# Tuning a minibinder against a bacterial PPC domain

The starting design is a 70-residue helical minibinder that lays its second helix against a bacterial PPC domain-containing protein.

Target: MKYKKTNLGYVVRLFRGEEVISSLVEIAERENILSGFVVGLGAVTEVKLGYYELETKEYHSQMFNEDYEIGNLTGNFARVDGKTFLHAHITISDKDCKAFAGHLFSAKIYATGEFFIYTFDKKIERTLDDDVGLKLLDL

Starting design: MTYEELADRMREAGLFAKFILAWNNLAQGGGNSGQFKEAKQDAKEALAAAGRNDLVKELDEFMDNYIASQ

In silico complex, binder last:
């Protein structure tokens, strides 16, 4: 990976074979990002997407093992138990421009990944919401 | 072992990315075992393939203790 600091955050390039979630979280840990958001474009493979079923409090997941375009990646950084956490969703498209979207568990960069991180100077926590069964932004 | 102690050992082993991914996927849910089980297994397989069975045991114990605290 390579990344460059800006006045508002970071510009990031991820290389082929790098995993999206762990790479972005690693940058956020190195740079002590308290909170922020990320948007991204590029191409991915080995994508694991999820859908959260509120009634059962379980994710349904699916693997997408072909090569896909990133139509949009959106995520936010917050703290869970004093550690950096990335919550991200992605839209991917295949060679026929059919789109798939969901909660992003993992993806491997295929051609390139280009991400912009915008940082805030306020610590934002996520804490367990017993009704939803997920760690939510605690505002 | 604490998150910081395990993270430091994972960095030394060149496996920090696998540890972060496993934890990030674990940390989202409040004890839902389905997604945790897959993330944990993937991380353990990567550590075993790197010849670090000592870290496999530590990761397994750390993640089980984390779930139990939820």
């Amino acid at each position: 990976m390579k990344y460059k600091k800006t006045n508002l955050g970071y510009v990031v390039r991820l290389f082929r074979g790098e995993e999206v979630i762990s790479s972005l979280v690693e940058i956020a840990e190195r740079e002590n990002i308290l909170s922020g958001f990320v948007v991204g474009l590029g191409a991915v493979t080995e994508v694991k997407l999820g859908y959260y079923e509120l009634e059962t409090k379980e994710y349904h997941s699916q693997m997408f093992n072909e090569d896909y375009e990133i139509g949009n990646l959106t995520g936010n950084f917050a703290r869970v138990d004093g550690k950096t956490f990335l919550h991200a969703h992605i839209t991917i498209s295949d060679k026929d421009c059919k789109a798939f979207a969901g909660h992003l568990f993992s993806a491997k960069i295929y051609a390139t990944g280009e991400f912009f991180i915008y940082t805030f100077d306020k610590k934002i926590e996520r804490t367990l919401d017993d009704d939803v069964g997920l760690k939510l932004l605690d505002l | 072992m604490t998150y910081e102690e395990l993270a430091d050992r994972m960095r030394e082993a060149g496996l920090f990315a696998k540890f972060i991914l496993a934890w990030n996927n674990l940390a989202q849910g409040g004890g839902n075992s389905g997604q945790f089980k897959e993330a944990k297994q993937d991380a353990k397989e990567a550590l075993a393939a790197a010849g670090r069975n000592d870290l496999v045991k530590e990761l397994d114990e750390f993640m089980d203790n984390y779930i139990a605290s939820q």

Along that helix, binder Ile20, Trp23, Asn24 and Gln28 cover a largely hydrophobic surface that includes target Val25, Phe85 and Tyr59. The flanking helices add polar links: binder Glu4 pairs with target Lys83, Glu38 pairs with target Lys48, and Tyr66 hydrogen-bonds to target Asp81 and Lys135.

All structures and binding outcomes here are computed, not measured. Each variant is built on the best design so far, called the baseline, and only improvements carry forward.

## N24Q

Problem: Does N24Q strengthen or weaken the complex?

Solution: It greatly strengthens the predicted complex and becomes the baseline. Like asparagine, Gln24 rests against target Ile21 and Phe85 and hydrogen-bonds to the backbone of target Leu86. The unchanged contacts don't explain the gain, though an extra methylene may let the amide reach its partner more comfortably.

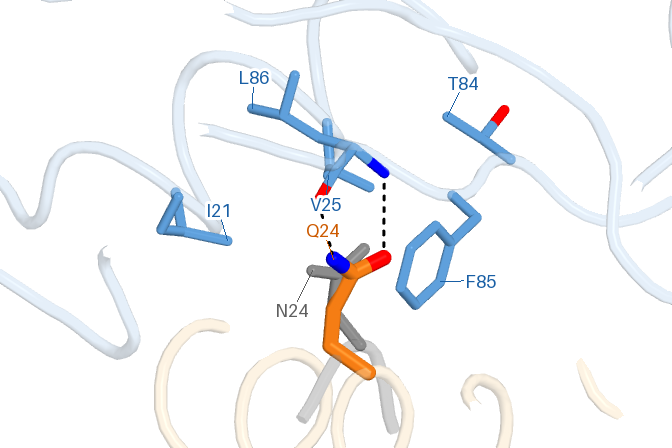
N24Q, with the old side chain gray, the new one orange, and target residues including Ile21, Phe85 and Leu86 blue. Each close-up shows one of several predicted models, with close polar atoms joined by dashes; the text counts only contacts that most of the models share.

## E38D

Problem: Is E38D tolerated without loss of affinity?

Solution: Yes, predicted affinity is about the same, and the baseline keeps Glu38. The shorter aspartate on helix 3 only grazes target Lys48, so the lost salt bridge seems to contribute little.

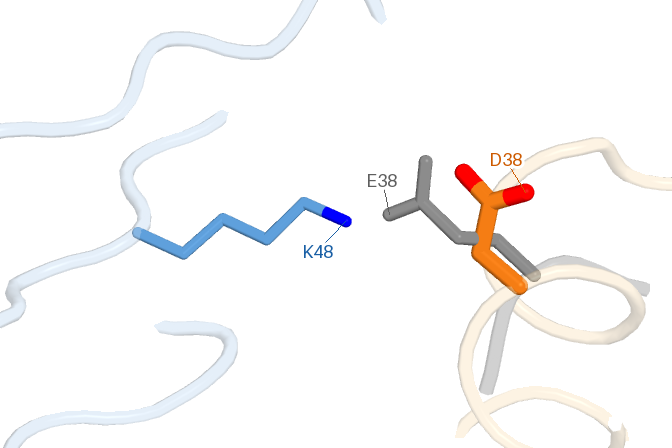
E38D beside target Lys48.

## Q24L

Problem: Is the Q24L variant a poorer binder than the baseline?

Solution: Yes, it is predicted to be far poorer, so Gln24 stays. No reliable pose emerges, leaving the new contacts unknown. Leucine's side chain cannot hydrogen-bond to the backbone of target Leu86, which suggests that this bond helps anchor the helix.

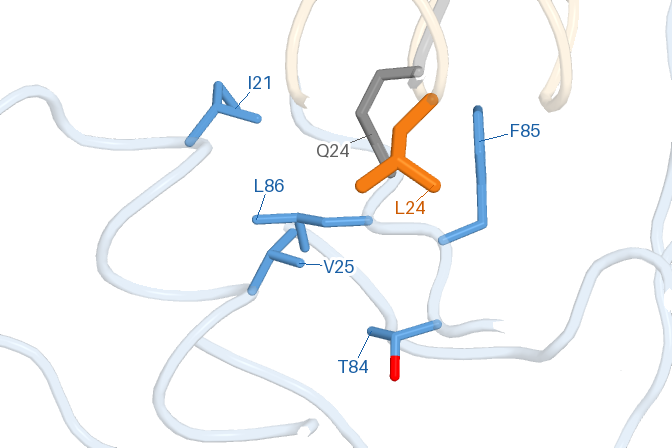
Q24L laid onto the earlier design's pose, near target Ile21, Phe85 and Leu86.

## E4Q+Y66V

Problem: Does E4Q+Y66V make this a weaker binder?

Solution: Yes, much weaker in the prediction, and neither mutation is kept. Gln4 loses the salt bridge to target Lys83, while Val66 on helix 4 gives up tyrosine's hydrogen bonds to target Asp81 and Lys135. Binder Gln28 and Gln70 also lose their bonds to Lys135. This variant alone cannot apportion the blame.

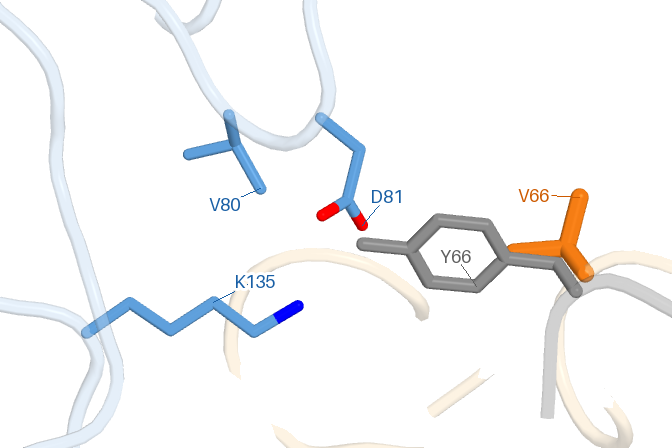
Y66V near target Val80, Asp81 and Lys135.

## Q28L

Problem: Does Q28L strengthen or weaken the complex?

Solution: It is predicted to do neither, and the baseline stands. Leucine keeps glutamine's packing against target Tyr59, Phe85 and Leu134 and adds target His103, but the hydrogen bond to Tyr59 and the backbone bond to target Lys135 disappear. Better hydrophobic contact may offset the polar losses.

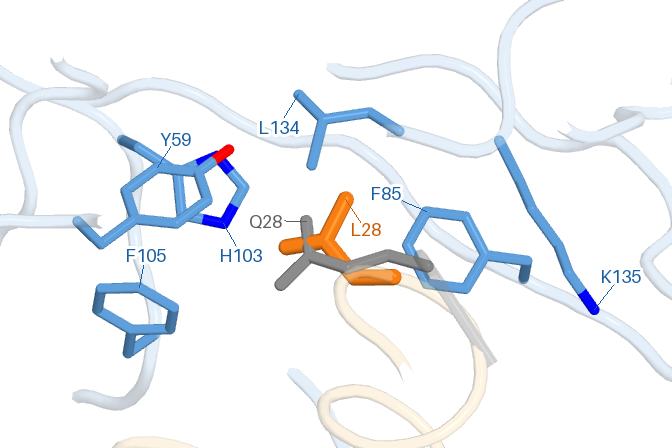
Q28L among target Tyr59, Phe85, His103 and Leu134.

## E4K

Problem: Is E4K tolerated without loss of affinity?

Solution: Yes, computed affinity is essentially unchanged, so Glu4 remains. Reversing this charge on helix 1 removes the salt bridge to target Lys83, and binder Gln28 loses its backbone bond to target Lys135. Neither link appears essential here.

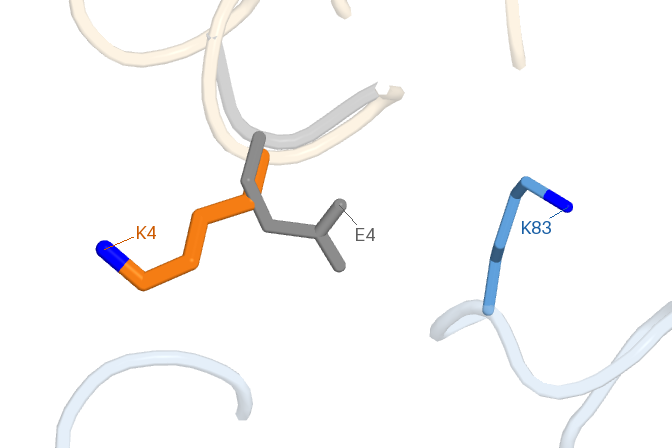
E4K beside target Lys83.

## Q28W+Y66G

Problem: Is Q28W+Y66G a poorer binder than the baseline?

Solution: Yes, predicted binding is poorer, and the pair is dropped. Trp28 preserves glutamine's contacts and also reaches target His87 and His103. Gly66, with no side chain, lets go of target Asp81 and Lys135. Binder Asn25 also parts from target Phe105, and Gln70 from target Asp81. The losses may outweigh the added packing, but tryptophan's own effect is unresolved.

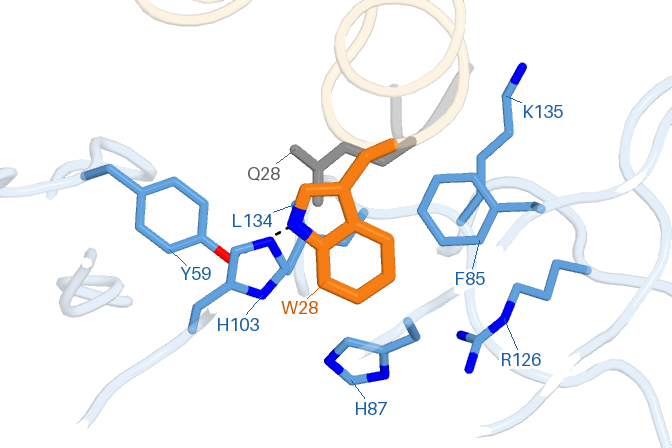
Q28W among target Tyr59, Phe85, His87 and His103.

## E4Q

Problem: Does E4Q on its own make the binder weaker?

Solution: No, it is modelled as equivalent, and the baseline is unchanged. The neutral amide gives up the salt bridge to target Lys83 at no apparent cost. That points to Y66V, alone or in combination, as the source of the E4Q+Y66V loss.

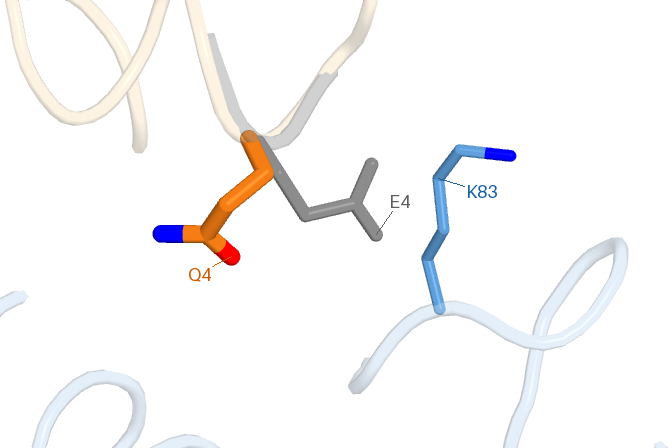
E4Q beside target Lys83.

## Q28F

Problem: Does Q28F strengthen or weaken the complex?

Solution: It strengthens the modelled complex and joins the baseline. Phe28 sacrifices the hydrogen bond to target Tyr59 but still nestles against target Tyr59, Phe85 and Leu134, now joined by His87 and His103. Unlike leucine, it reaches His87 and retains the backbone bond to target Lys135. A flat ring plausibly suits this aromatic pocket. Nearby, binder Gln24 trades contact with target Ile21 for a hydrogen bond to the backbone of target Thr84.

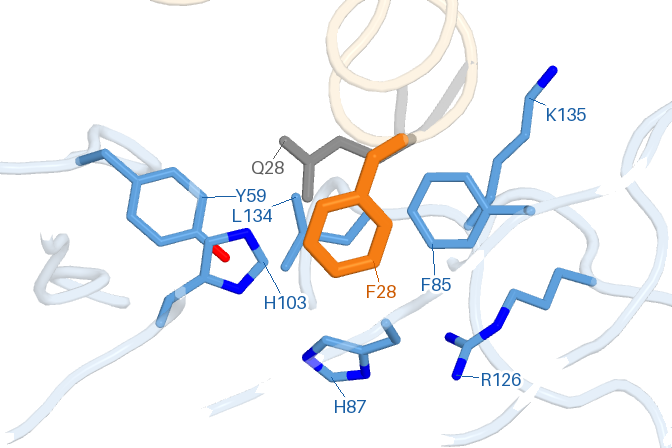
Q28F among target Tyr59, Phe85, His87 and His103.

## F28Y

Problem: Is F28Y tolerated without loss of affinity?

Solution: No, predicted affinity falls sharply, and Phe28 stays. Tyrosine keeps the ring's contacts and even adds a hydrogen bond to target His87, while binder Gln24 swaps target Thr84 for Ile21 again. These contacts don't account for so large a drop. Perhaps the hydroxyl crowds the pocket's far end, or stripping away its water costs more than the new bond repays.

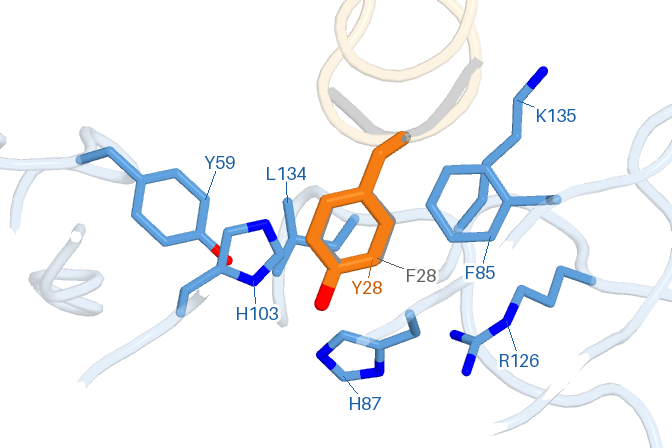
F28Y among target Tyr59, His87, His103 and Arg126.

## W23E

Problem: Is the W23E variant a poorer binder than the baseline?

Solution: Yes, it is expected to bind less well, so Trp23 is retained. The broad indole lies against target Lys83, whereas glutamate only brushes that lysine and neighbouring Thr84. Binder Tyr3, Glu4 and Ala27 also lose links to target Glu29, Lys83 and Phe85, respectively. Covering the lysine seems more useful here than offering it an opposite charge.

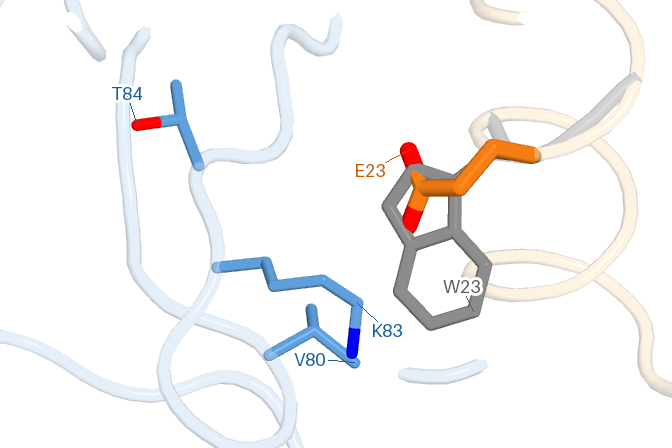
W23E near target Val80, Lys83 and Thr84.

## E4D

Problem: Does E4D make this a weaker binder?

Solution: No, the prediction is about level, and Glu4 stays. Aspartate is shorter but still forms the salt bridge to target Lys83, at a position that has already tolerated neutral and positive side chains.

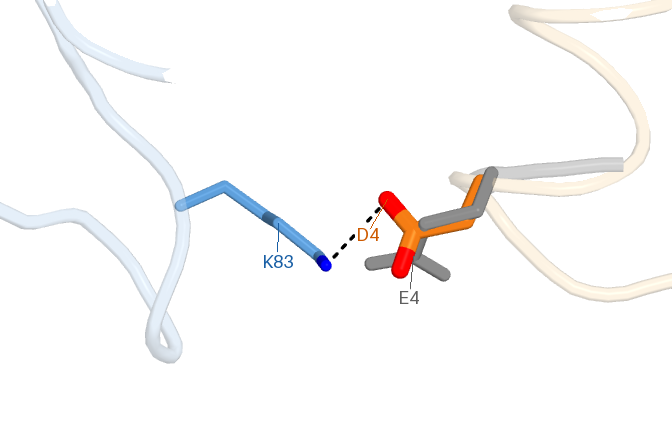
E4D beside target Lys83.

## R11K

Problem: Does R11K strengthen or weaken the complex?

Solution: Neither, as computed, so the baseline keeps Arg11. Lysine preserves the salt bridge from helix 1 to target Glu26. It also sits near the like charge of target Arg30, with no evident penalty.

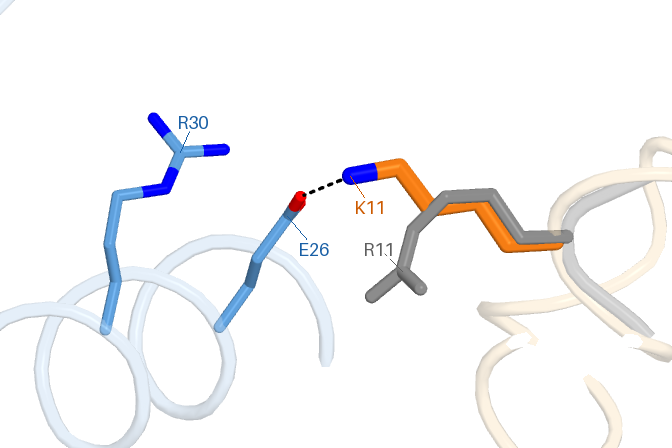
R11K near target Glu26 and Arg30.

## L21E+G29I

Problem: Is L21E+G29I tolerated without loss of affinity?

Solution: Yes, predicted affinity even improves, and both mutations enter the baseline. Binder Glu21 exchanges leucine's packing against target Glu19, Ile21 and Ser106 for a salt bridge to target Lys48. Where glycine made only glancing contact, binder Ile29 presses against target Tyr59, Phe105 and Leu134.

Elsewhere, binder Arg11, Phe16 and Ala17 gain contacts with target Glu29, Ser22 and Glu19, respectively, while binder Gln24, Ala27 and Gln35 lose links to target Thr84, Phe85 and Lys48. Charge pairing and added hydrophobic cover could both help, but their shares cannot be separated.

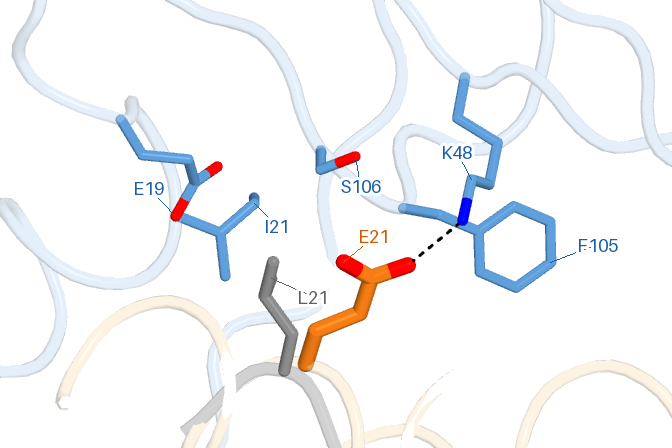
L21E near target Glu19, Ile21, Lys48 and Ser106.

## Q35K

Problem: Is the Q35K variant a poorer binder than the baseline?

Solution: No, it is predicted to be equivalent, and Gln35 remains. Lysine still lies against target Tyr59 and Phe105, but hydrogen-bonds to target Ser61 instead of the Tyr59 backbone, and binder Ile29 loses touch with Phe105. Either long side chain with a polar tip seems to serve.

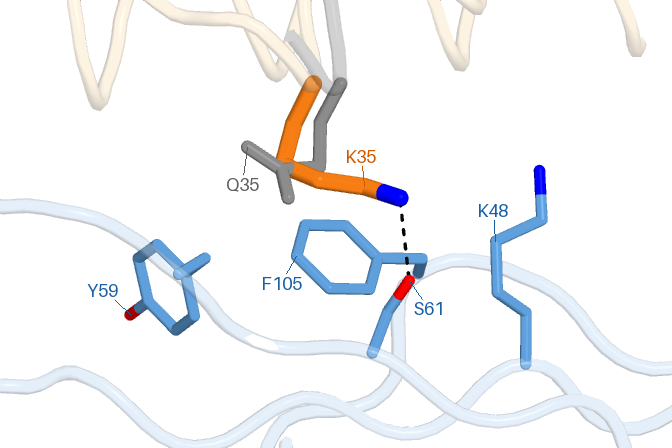
Q35K near target Tyr59, Ser61 and Phe105.

## E4Q+F16N

Problem: Does E4Q+F16N make the binder weaker?

Solution: Yes, modelled binding is weaker, and the pair is set aside. Gln4 again loses the salt bridge to target Lys83, and the small, polar Asn16 hardly reaches target Ser22 and Glu26, which phenylalanine covers. Since E4Q alone is neutral on an earlier baseline, losing the ring is the likelier cause.

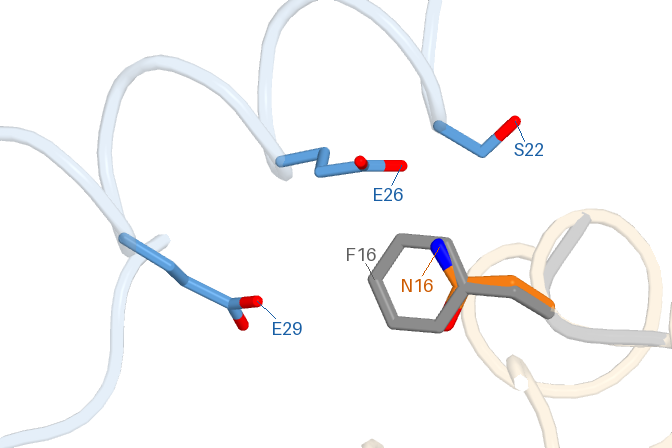
F16N near target Ser22, Glu26 and Glu29.

## L21E+N24Q+Q28F+G29I

The best design carries these four mutations, all on helix 2. It is predicted to bind far better than the start, with a confidently modelled interface.

Final design: MTYEELADRMREAGLFAKFIEAWQNLAFIGGNSGQFKEAKQDAKEALAAAGRNDLVKELDEFMDNYIASQ

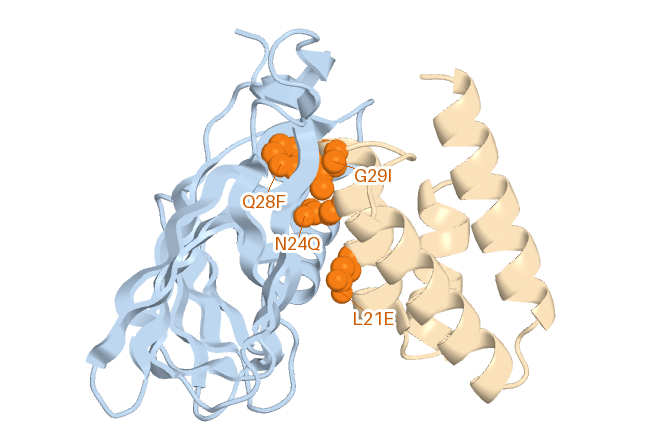
The final complex, with the target pale blue, the binder pale orange, and side chains that differ from the start as orange spheres.

## What this target wants from a binder

The predictions favor an interface carried by helix 2, with glutamine at binder position 24 reaching the backbone of target Leu86 and phenylalanine at 28 filling the aromatic pocket. Glutamate at 21 and isoleucine at 29 are favored as a pair, one meeting a positive charge and the other a hydrophobic patch.

They also favor keeping the binder's large aromatics: Trp23 and, on the less direct evidence of paired mutations, Phe16 and Tyr66. Position 4 accepts either charge or none, while 11, 35 and 38 each tolerate the one substitution tried.

The choices to avoid, by these predictions, are leucine at 24, tyrosine at 28, glutamate at 23 and probably small side chains at 16 and 66.